Target, a helicase-associated domain-containing protein from a Planctomycetaceae bacterium (possibly a single domain of it): MDNNLRFQWYVVALRQFASREGHCRVPALHVEVLEGMEVKLGSFVSYQRQRRRKLREDLNLAQNRGDLEAVRKLESTMRKFKEREEELEAIAGWAWGPLRPGPSSKAARNREIKQLYGNGTQVKALADRYELSRQRIHQIVGPGALTNA

Starting design, a 78-residue minibinder: SMSPKQVAVLKAKVKKQIAKSQGKPKLLAVLRKIAKKSEESPETGLTDDEMEEVFFDLMEYLPSEAGGEFIAIQDLPS

The two are predicted to dock like this:
Amino acid sequence: MDNNLRFQWYVVALRQFASREGHCRVPALHVEVLEGMEVKLGSFVSYQRQRRRKLREDLNLAQNRGDLEAVRKLESTMRKFKEREEELEAIAGWAWGPLRPGPSSKAARNREIKQLYGNGTQVKALADRYELSRQRIHQIVGPGALTNA
Amino acid sequence: SMSPKQVAVLKAKVKKQIAKSQGKPKLLAVLRKIAKKSEESPETGLTDDEMEEVFFDLMEYLPSEAGGEFIAIQDLPS
């Protein structure tokens, strides 16, 4: 079966999920039902995020060690997947993991941080998840965060 | 990159390993190991297109388990 057709099937499932849930934060174990068929959507989005993250990490390592042949190959691979990344990015609410909001989405990021904090997520875990300092997380959750705000 | 025959053999081995699991395969962990080994041995590893094909094949092969028994995948190094 053509990988492009298979990819599009999962994108349709993701659009259905996003339309229903209002976001693309699909739980890793989530199975979406599309047209009566089970689609392992959580695994799909995790794979897409993991592949992109691995390519970026491998490129950084290859650059640091001066492996120019590896750099060329990795850049070629990243170009091959660019169209797929653009298709995912076109879905409302899509974000690459870890969740790093752009400048225009800092308010949404901060609201999510406040919600997770209010639900019991620790400051250290939030700092790690959003790649922010503990001090920055405290600023986001407010002065009374530690006093049950 | 691997030949088509080598890819088919690898897919069969992965499917066999997952079928021998007690219903708790860690699919993304297996795929991450395969991808890492492909980087370490580029001449015998999978291309990214072949890796994607293996992913889709495995998604179609693996049974859907009720209630998320299809285990959440974690990176092999934490």

The site is mostly helical. Its centre is a group of aromatic target residues, Phe7, Tyr10, Phe44 and Tyr47, bordered by the positively charged Arg6, Lys40, Arg51, Lys54, Lys80 and Arg84. In the starting design, the binder's third helix lays Phe55, Phe56 and Met59 against the aromatic centre. On the same helix, Glu52 forms salt bridges with target Arg51 and Arg84, while Asp57 and Glu60 pair with target Arg6. The binder's second and fourth helices add further contacts.

Every structure and binding outcome here is computed, and none is measured. Each candidate is made from the incumbent, the best design so far, and is compared with it.

Scoring E52N with F70Q suggests poorer binding to the target. The first mutation removes the charge that pairs with target Arg51 and Arg84, and the second replaces a fourth-helix ring resting on target Lys40 with a polar amide. The candidate cannot be placed reliably on the target, so its new contacts are unknown, and either mutation could be responsible.

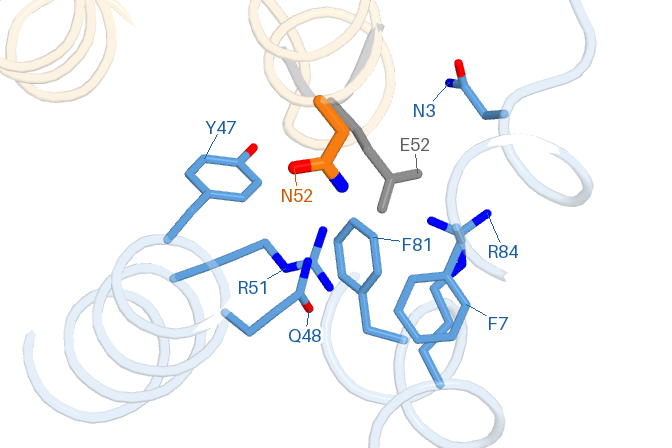
E52N overlaid on the incumbent's pose near target Arg51 and Arg84, with the old side chain gray, the new one orange and target residues blue. These views use one predicted model apiece and draw its polar contacts as dashes; only those that persist from model to model count as bonds in the text.

With D48T and E52D introduced, the predicted affinity falls. In the incumbent, binder Asp48 on the third helix hydrogen-bonds to target Thr77 and lies against Thr77 and Phe81. Threonine there is neutral and branched, while aspartate at 52 keeps the charge with less reach toward the target's arginines. No dependable complex emerges to show which change matters.

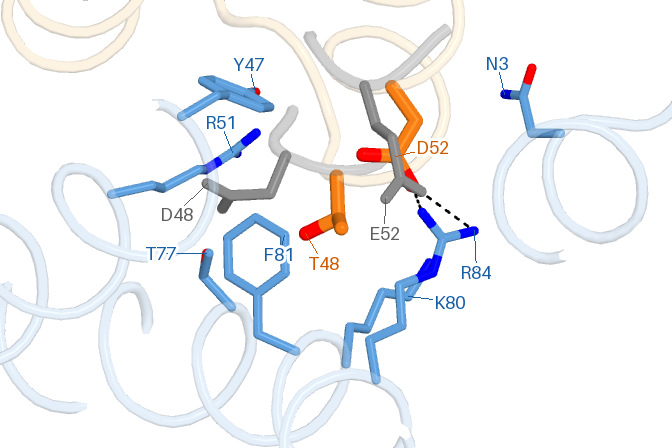
D48T and E52D among target Arg51, Thr77, Phe81 and Arg84.

D48V yields a binder that is expected to grip the target less firmly than the incumbent. Valine could in principle suit the ring of target Phe81, but its side chain cannot hydrogen-bond to Thr77, and its branching near the backbone is unfavorable in a helix. These costs are inferred, since the candidate's placement is uncertain.

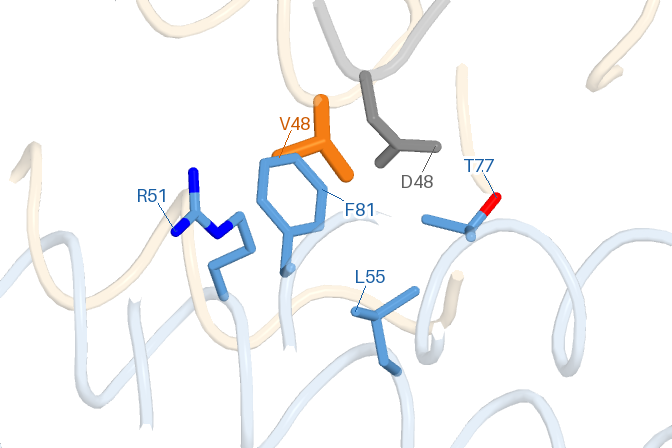
D48V overlaid on the incumbent's pose beside target Thr77 and Phe81.

Mutant D48K shows diminished binding in the prediction. A short acid beside target Thr77 becomes a long, positively charged side chain near target Arg51. Charge repulsion is a plausible cost, although there is no reliable pose to confirm it.

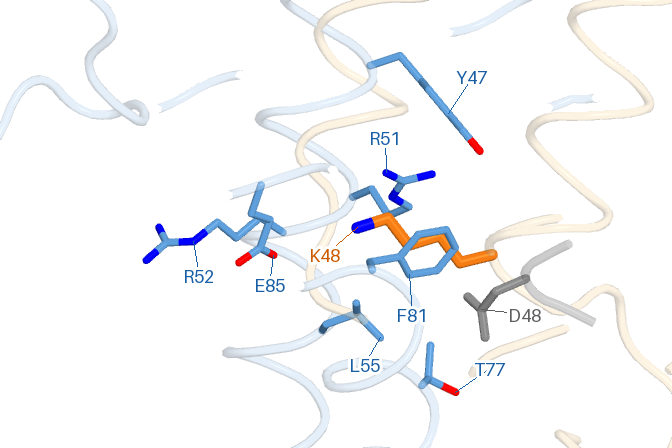
D48K overlaid on the incumbent's pose near target Arg51, Thr77 and Phe81.

The computed annotation for P63A is affinity-reducing. Binder Pro63, in the loop between the third and fourth helices, only grazes target Lys40, and the alanine candidate finds no clear placement. Contacts do not explain the loss. Proline's restricted backbone may help hold the loop in shape.

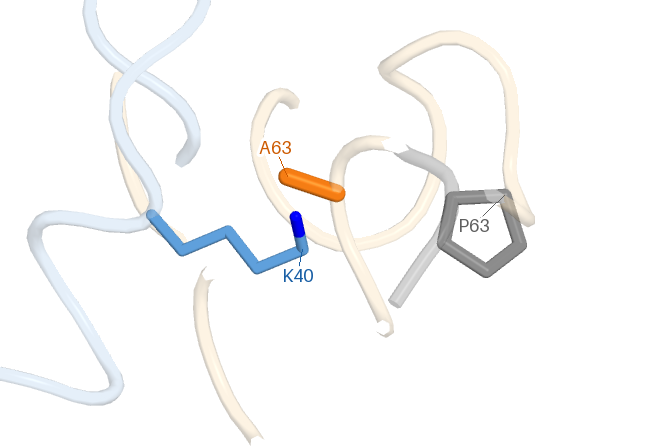
P63A overlaid on the incumbent's pose beside target Lys40.

Scoring M59K suggests weaker binding. Binder Met59 nestles against target Tyr10, Lys40 and Ser43, with a backbone hydrogen bond to Lys40. Lysine is similarly long and flexible, but it would bring a positive charge into that packing, next to the target's own lysine. This may be why the candidate has no convincing pose.

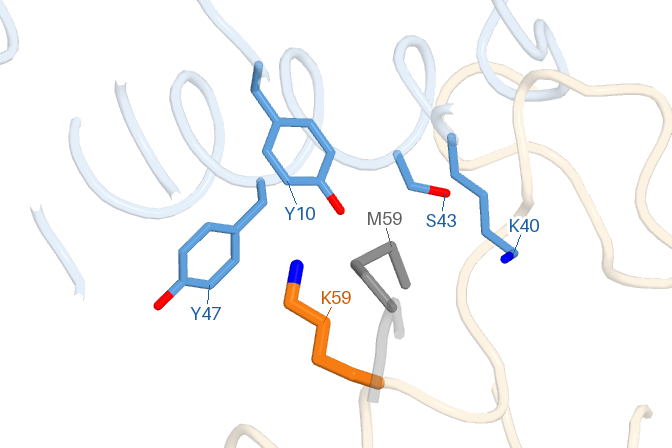
M59K overlaid on the incumbent's pose near target Tyr10, Lys40 and Ser43.

With D48P introduced, the predicted affinity holds about steady. The binder shifts, and Pro48 keeps the packing against target Thr77 and Phe81 without the hydrogen bond. That bond is therefore dispensable, and its loss alone cannot explain the valine and lysine results. Aspartate and proline both suit the opening turn of a helix, which may be what this position rewards. The starting design remains the incumbent.

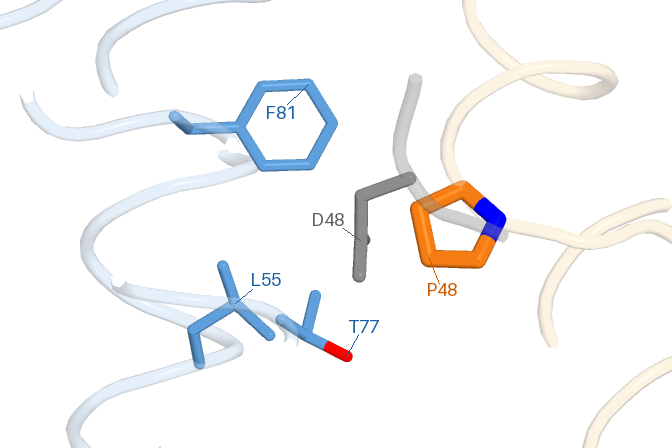
D48P beside target Leu55, Thr77 and Phe81.

E60W yields a binder modelled to hold the target less firmly. Binder Glu60 forms a salt bridge with target Arg6, and tryptophan replaces that charge with a large double ring. The new arrangement is unresolved, so lost attraction and added bulk both remain possible causes.

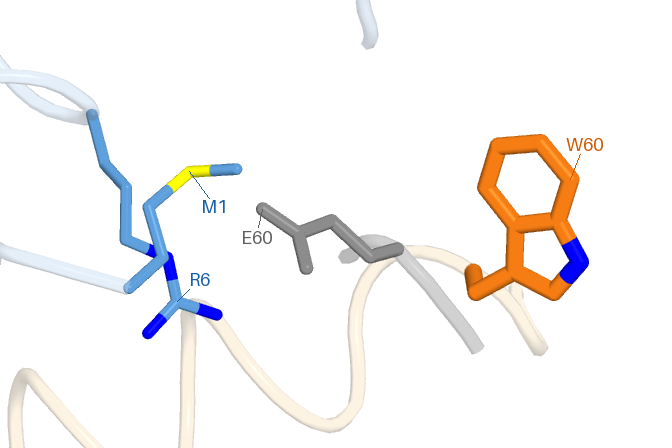
E60W overlaid on the incumbent's pose near target Met1 and Arg6.

For the double mutant M51L and E52N, predicted binding is diminished. Binder Met51, on the third helix, only brushes target Tyr47, whereas Glu52 pairs with target Arg51 and Arg84. The candidate has no trustworthy pose. The lost salt bridges are the more obvious suspect, but E52N is again accompanied by another mutation.

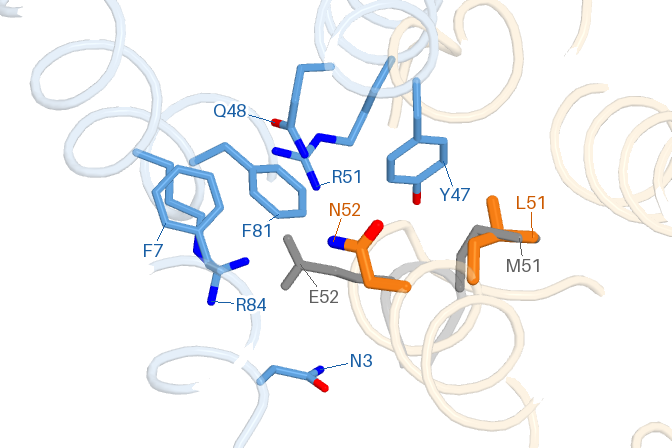
M51L and E52N overlaid on the incumbent's pose near target Tyr47, Arg51 and Arg84.

The computed annotation for F56Y with M59I is affinity-enhancing. Binder Tyr56 keeps the phenylalanine's packing against target Asn3, Arg6, Tyr10 and Phe44, but loses the Phe7 contact and the backbone hydrogen bond to Arg6. Binder Ile59 stays against target Tyr10 and Lys40 and keeps its backbone bond, while giving up Ser43.

These contacts do not account for the gain. Tyrosine may suit a patch that mixes rings with polar groups, and isoleucine has less flexibility to lose on binding than methionine, but neither can be credited alone. Both mutations carry forward in the new incumbent.

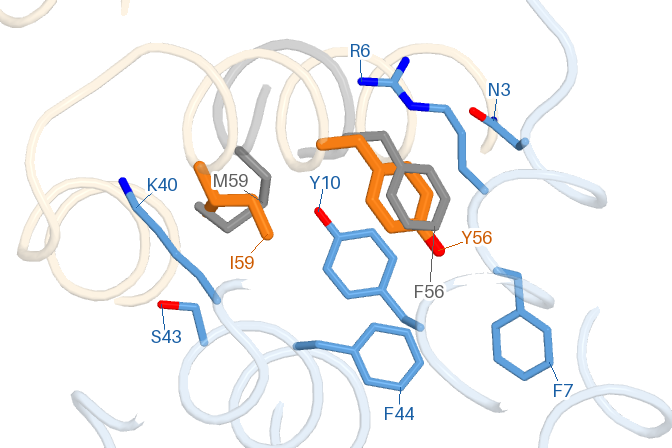
F56Y and M59I among target Arg6, Tyr10, Lys40 and Phe44.

Scoring E52Q with E53R suggests much poorer binding. In this incumbent, binder Glu52 touches target Asn3 and pairs with Arg84, while its neighbor Glu53 rests on target Met1. The mutations remove two negative charges and add a positive one near an arginine-rich surface. An electrostatic mismatch is a reasonable inference, though no reliable complex is available to inspect.

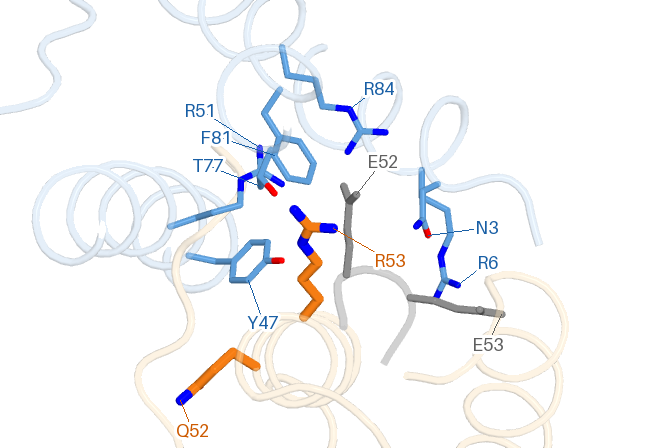
E52Q and E53R overlaid on the incumbent's pose near target Asn3, Arg6 and Arg84.

With L62W introduced, the predicted affinity falls sharply. Binder Leu62 sits in the loop after the third helix and makes a backbone hydrogen bond to target Lys40. Tryptophan could in principle keep such a bond, yet the candidate has no well-defined placement. Its bulk may disturb the loop or the binder's own packing.

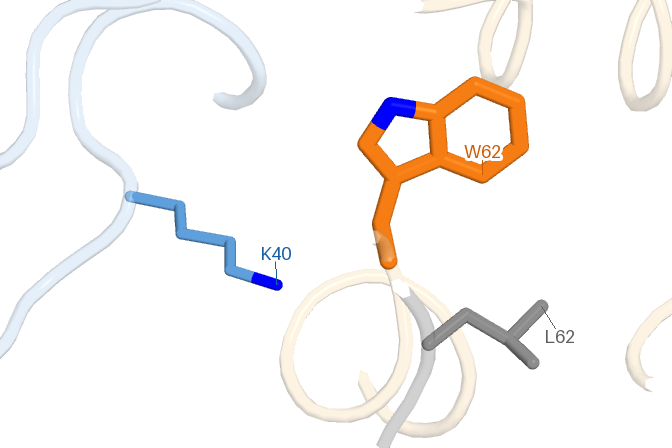
L62W beside target Lys40.

F55M with Q74L yields a binder expected to grip the target about as firmly as the incumbent. Binder Phe55 contacts target Ser43, Phe44 and Tyr47, and methionine retains only Tyr47. On the binder's fourth helix, Gln74 lightly touches target Tyr47, Gln50 and Lys54, whereas leucine makes no consistent contact.

The pose shifts, bringing binder Asp48 against target Lys80, binder Asp49 into a salt bridge with that lysine, and binder Glu52 into a hydrogen bond with target Asn3. Binder Ile59 loses its backbone bond to target Lys40. Gains and losses appear to balance, and the incumbent stays.

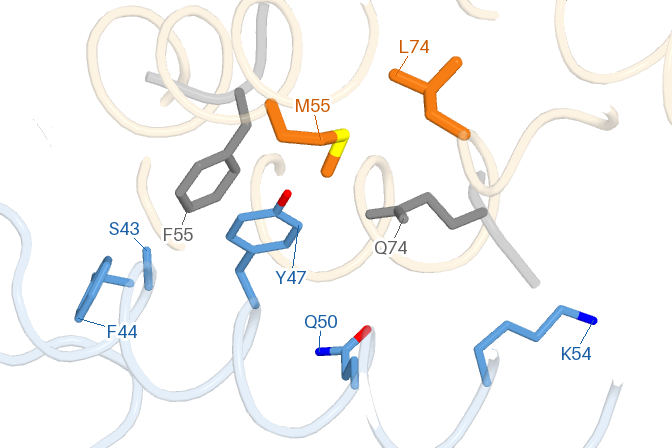
F55M and Q74L near target Phe44, Tyr47, Gln50 and Lys54.

Mutant S64P shows enhanced binding in the prediction. At the start of the binder's fourth helix, Ser64 makes only glancing contact with target Lys40. Proline settles against target Leu29, Val31 and Lys40, giving its nonpolar ring a hydrophobic surface to meet, and it may also steady the helix's first turn. Elsewhere, binder Tyr56 and Glu60 gain backbone hydrogen bonds to target Arg6 and Lys40 respectively, and binder Ile71 meets target Ser43. This candidate becomes the incumbent.

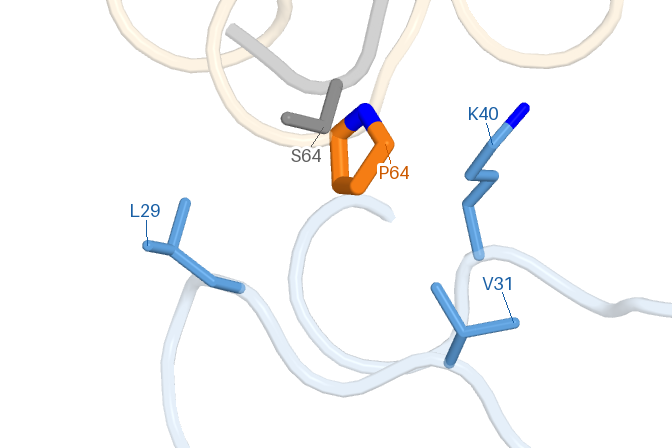
S64P beside target Leu29, Val31 and Lys40.

The computed annotation for E52N with E60F is roughly affinity-neutral. Binder position 52 exchanges its contact with target Asn3 and its Arg84 salt bridge for a hydrogen bond to Tyr47. Binder position 60 exchanges its salt bridge with target Arg6 for packing against Trp9, keeping its backbone bond to Lys40.

Binder Met51, Tyr56 and Ile59 gain contacts with target Arg51, Gln48 and Tyr47 respectively, while binder Asp49, Ile59 and Ile71 lose backbone bonds to the target. The two glutamates are thus replaceable in this background, perhaps because the new contacts compensate. Neither mutation is kept.

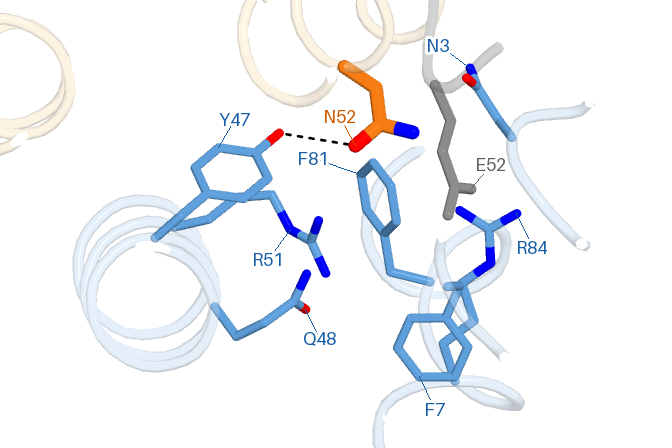
E52N among target Tyr47, Gln48, Arg51 and Arg84.

Scoring A72S suggests far weaker binding. Alanine and serine at this fourth-helix position both merely skim target Gln50, so the direct contact explains little. However, the pose moves, and neighboring binder Ile71 loses its packing against target Ser43, Ser46 and Tyr47. Serine is more polar and less helix-favoring than alanine, and may unsettle how this helix sits.

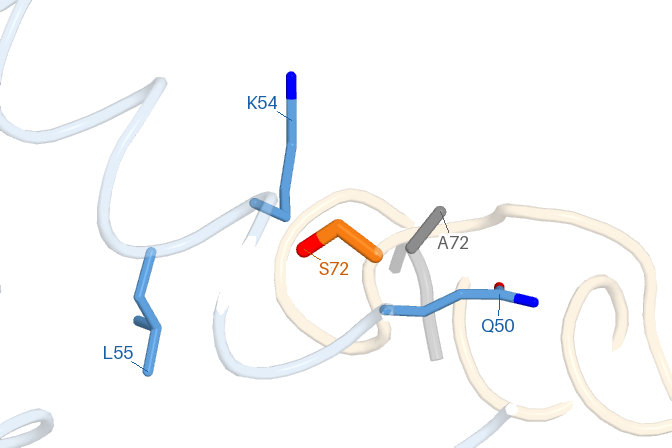
A72S near target Gln50, Lys54 and Leu55, with the incumbent overlaid on the candidate's pose.

With D49E and I59V introduced, the predicted affinity drops steeply. Binder Asp49, early in the third helix, makes a backbone hydrogen bond to target Asn3. Binder Ile59 lies against target Tyr10 and Ser43 and has a backbone bond to Lys40. Both mutations are conservative, yet the complex becomes uncertain. Valine may underfill the space, or glutamate may suit the helix start less well; the pair does not separate these possibilities.

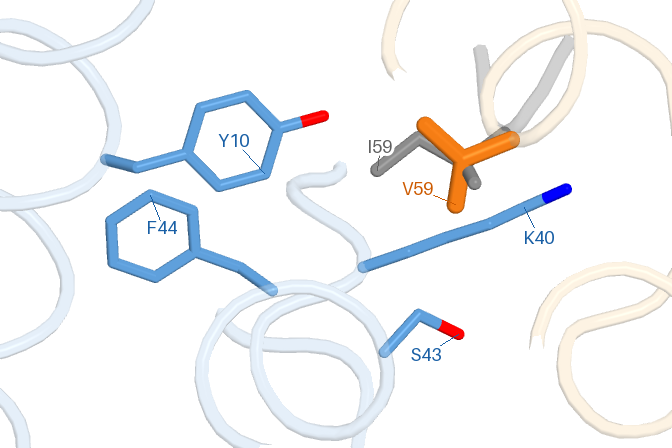
I59V among target Tyr10, Lys40, Ser43 and Phe44.

L62Q yields a binder predicted to grip the target less firmly. Leucine's backbone bond to target Lys40 gives way to a faint contact as the binder repositions. Binder Glu60 also loses its backbone bond to Lys40, and binder Pro64 leaves target Leu29 and Val31. New contacts, including a salt bridge from binder Asp48 to target Arg51, apparently do not compensate. Together with the tryptophan result, this suggests that leucine's size and nonpolar character help position the loop.

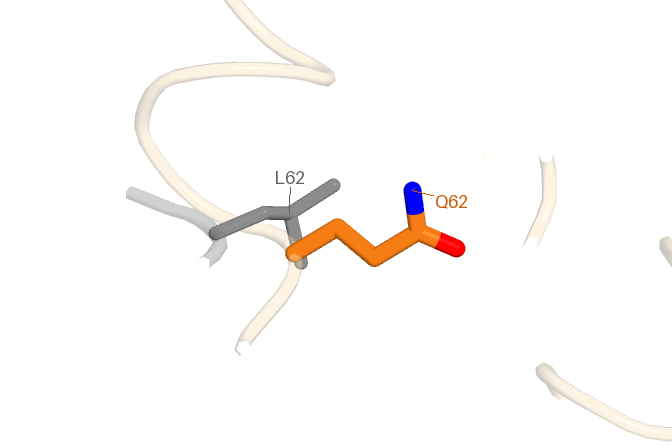
L62Q, with no target residue close enough to be drawn.

For mutant F55M, predicted binding is greatly enhanced. Binder Phe55 lies against target Phe44 and Tyr47, and methionine keeps only Tyr47. The gains appear nearby, where binder Tyr56 adds packing against target Phe7 and Tyr47, and binder Ile59 against target Lys40. Ile59 loses its backbone bond to that lysine, and binder Ile71 loses its contacts with target Gln50.

A slimmer, flexible side chain may let its neighbors seat better, although the contacts do not fully explain so large a gain. The same mutation is about neutral when paired with Q74L in a design lacking S64P, so its benefit seems to depend on context. This candidate becomes the incumbent.

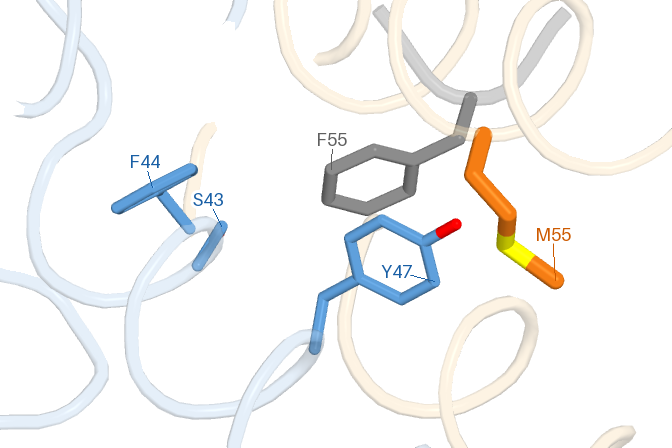
F55M beside target Ser43, Phe44 and Tyr47.

The best design overall carries F55M, F56Y, M59I and S64P, has a confidently modelled interface, and is predicted to bind far better than the start: SMSPKQVAVLKAKVKKQIAKSQGKPKLLAVLRKIAKKSEESPETGLTDDEMEEVMYDLIEYLPPEAGGEFIAIQDLPS

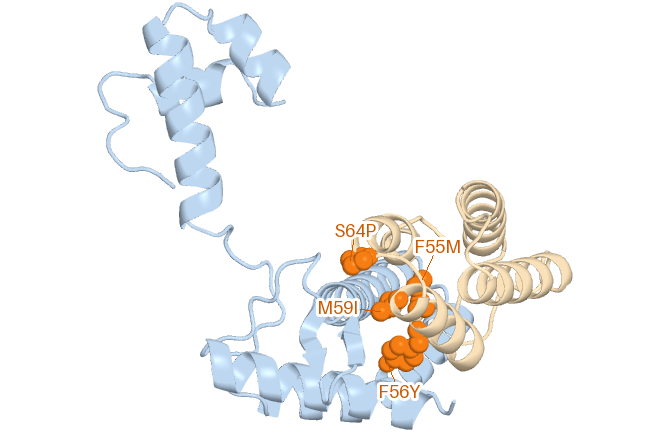
The whole final complex, with the target pale blue, the binder pale orange and the side chains that differ from the start as orange spheres.

Against this target, the predictions favor a helix that fits closely onto the aromatic centre. Binder Tyr56 has the broadest role, meeting target Asn3, Arg6, Phe7, Tyr10, Phe44 and Tyr47, flanked by a flexible methionine at 55 and a nonpolar isoleucine at 59. The evidence for Tyr56 and Ile59 is joint, and the benefit of Met55 appears only in the design that also has Pro64 and Gln74. Beyond that helix, the predictions favor leucine at 62 and prolines at 63 and 64, which bring the binder past target Lys40 and onto Leu29 and Val31. They also favor alanine at 72, beside the Ile71 that rests on target Ser43 and Tyr47.

Around this core, the favored design answers the target's positive charges with acids. Binder Asp49 pairs with target Lys80, binder Glu52 with target Arg51 and Arg84, binder Asp57 and Glu60 with target Arg6, and binder Asp75 with target Arg53. Not every acid is essential, since proline is tolerated in place of Asp48, as is E52N combined with E60F.

The predictions argue against lysine at binder positions 48 and 59, valine at 48, tryptophan at 60 or 62, glutamine at 62, alanine at 63 and serine at 72. They also strongly disfavor the pairs E52Q with E53R and D49E with I59V. Even residues that hardly meet the target deserve care, because they may position the ones that do.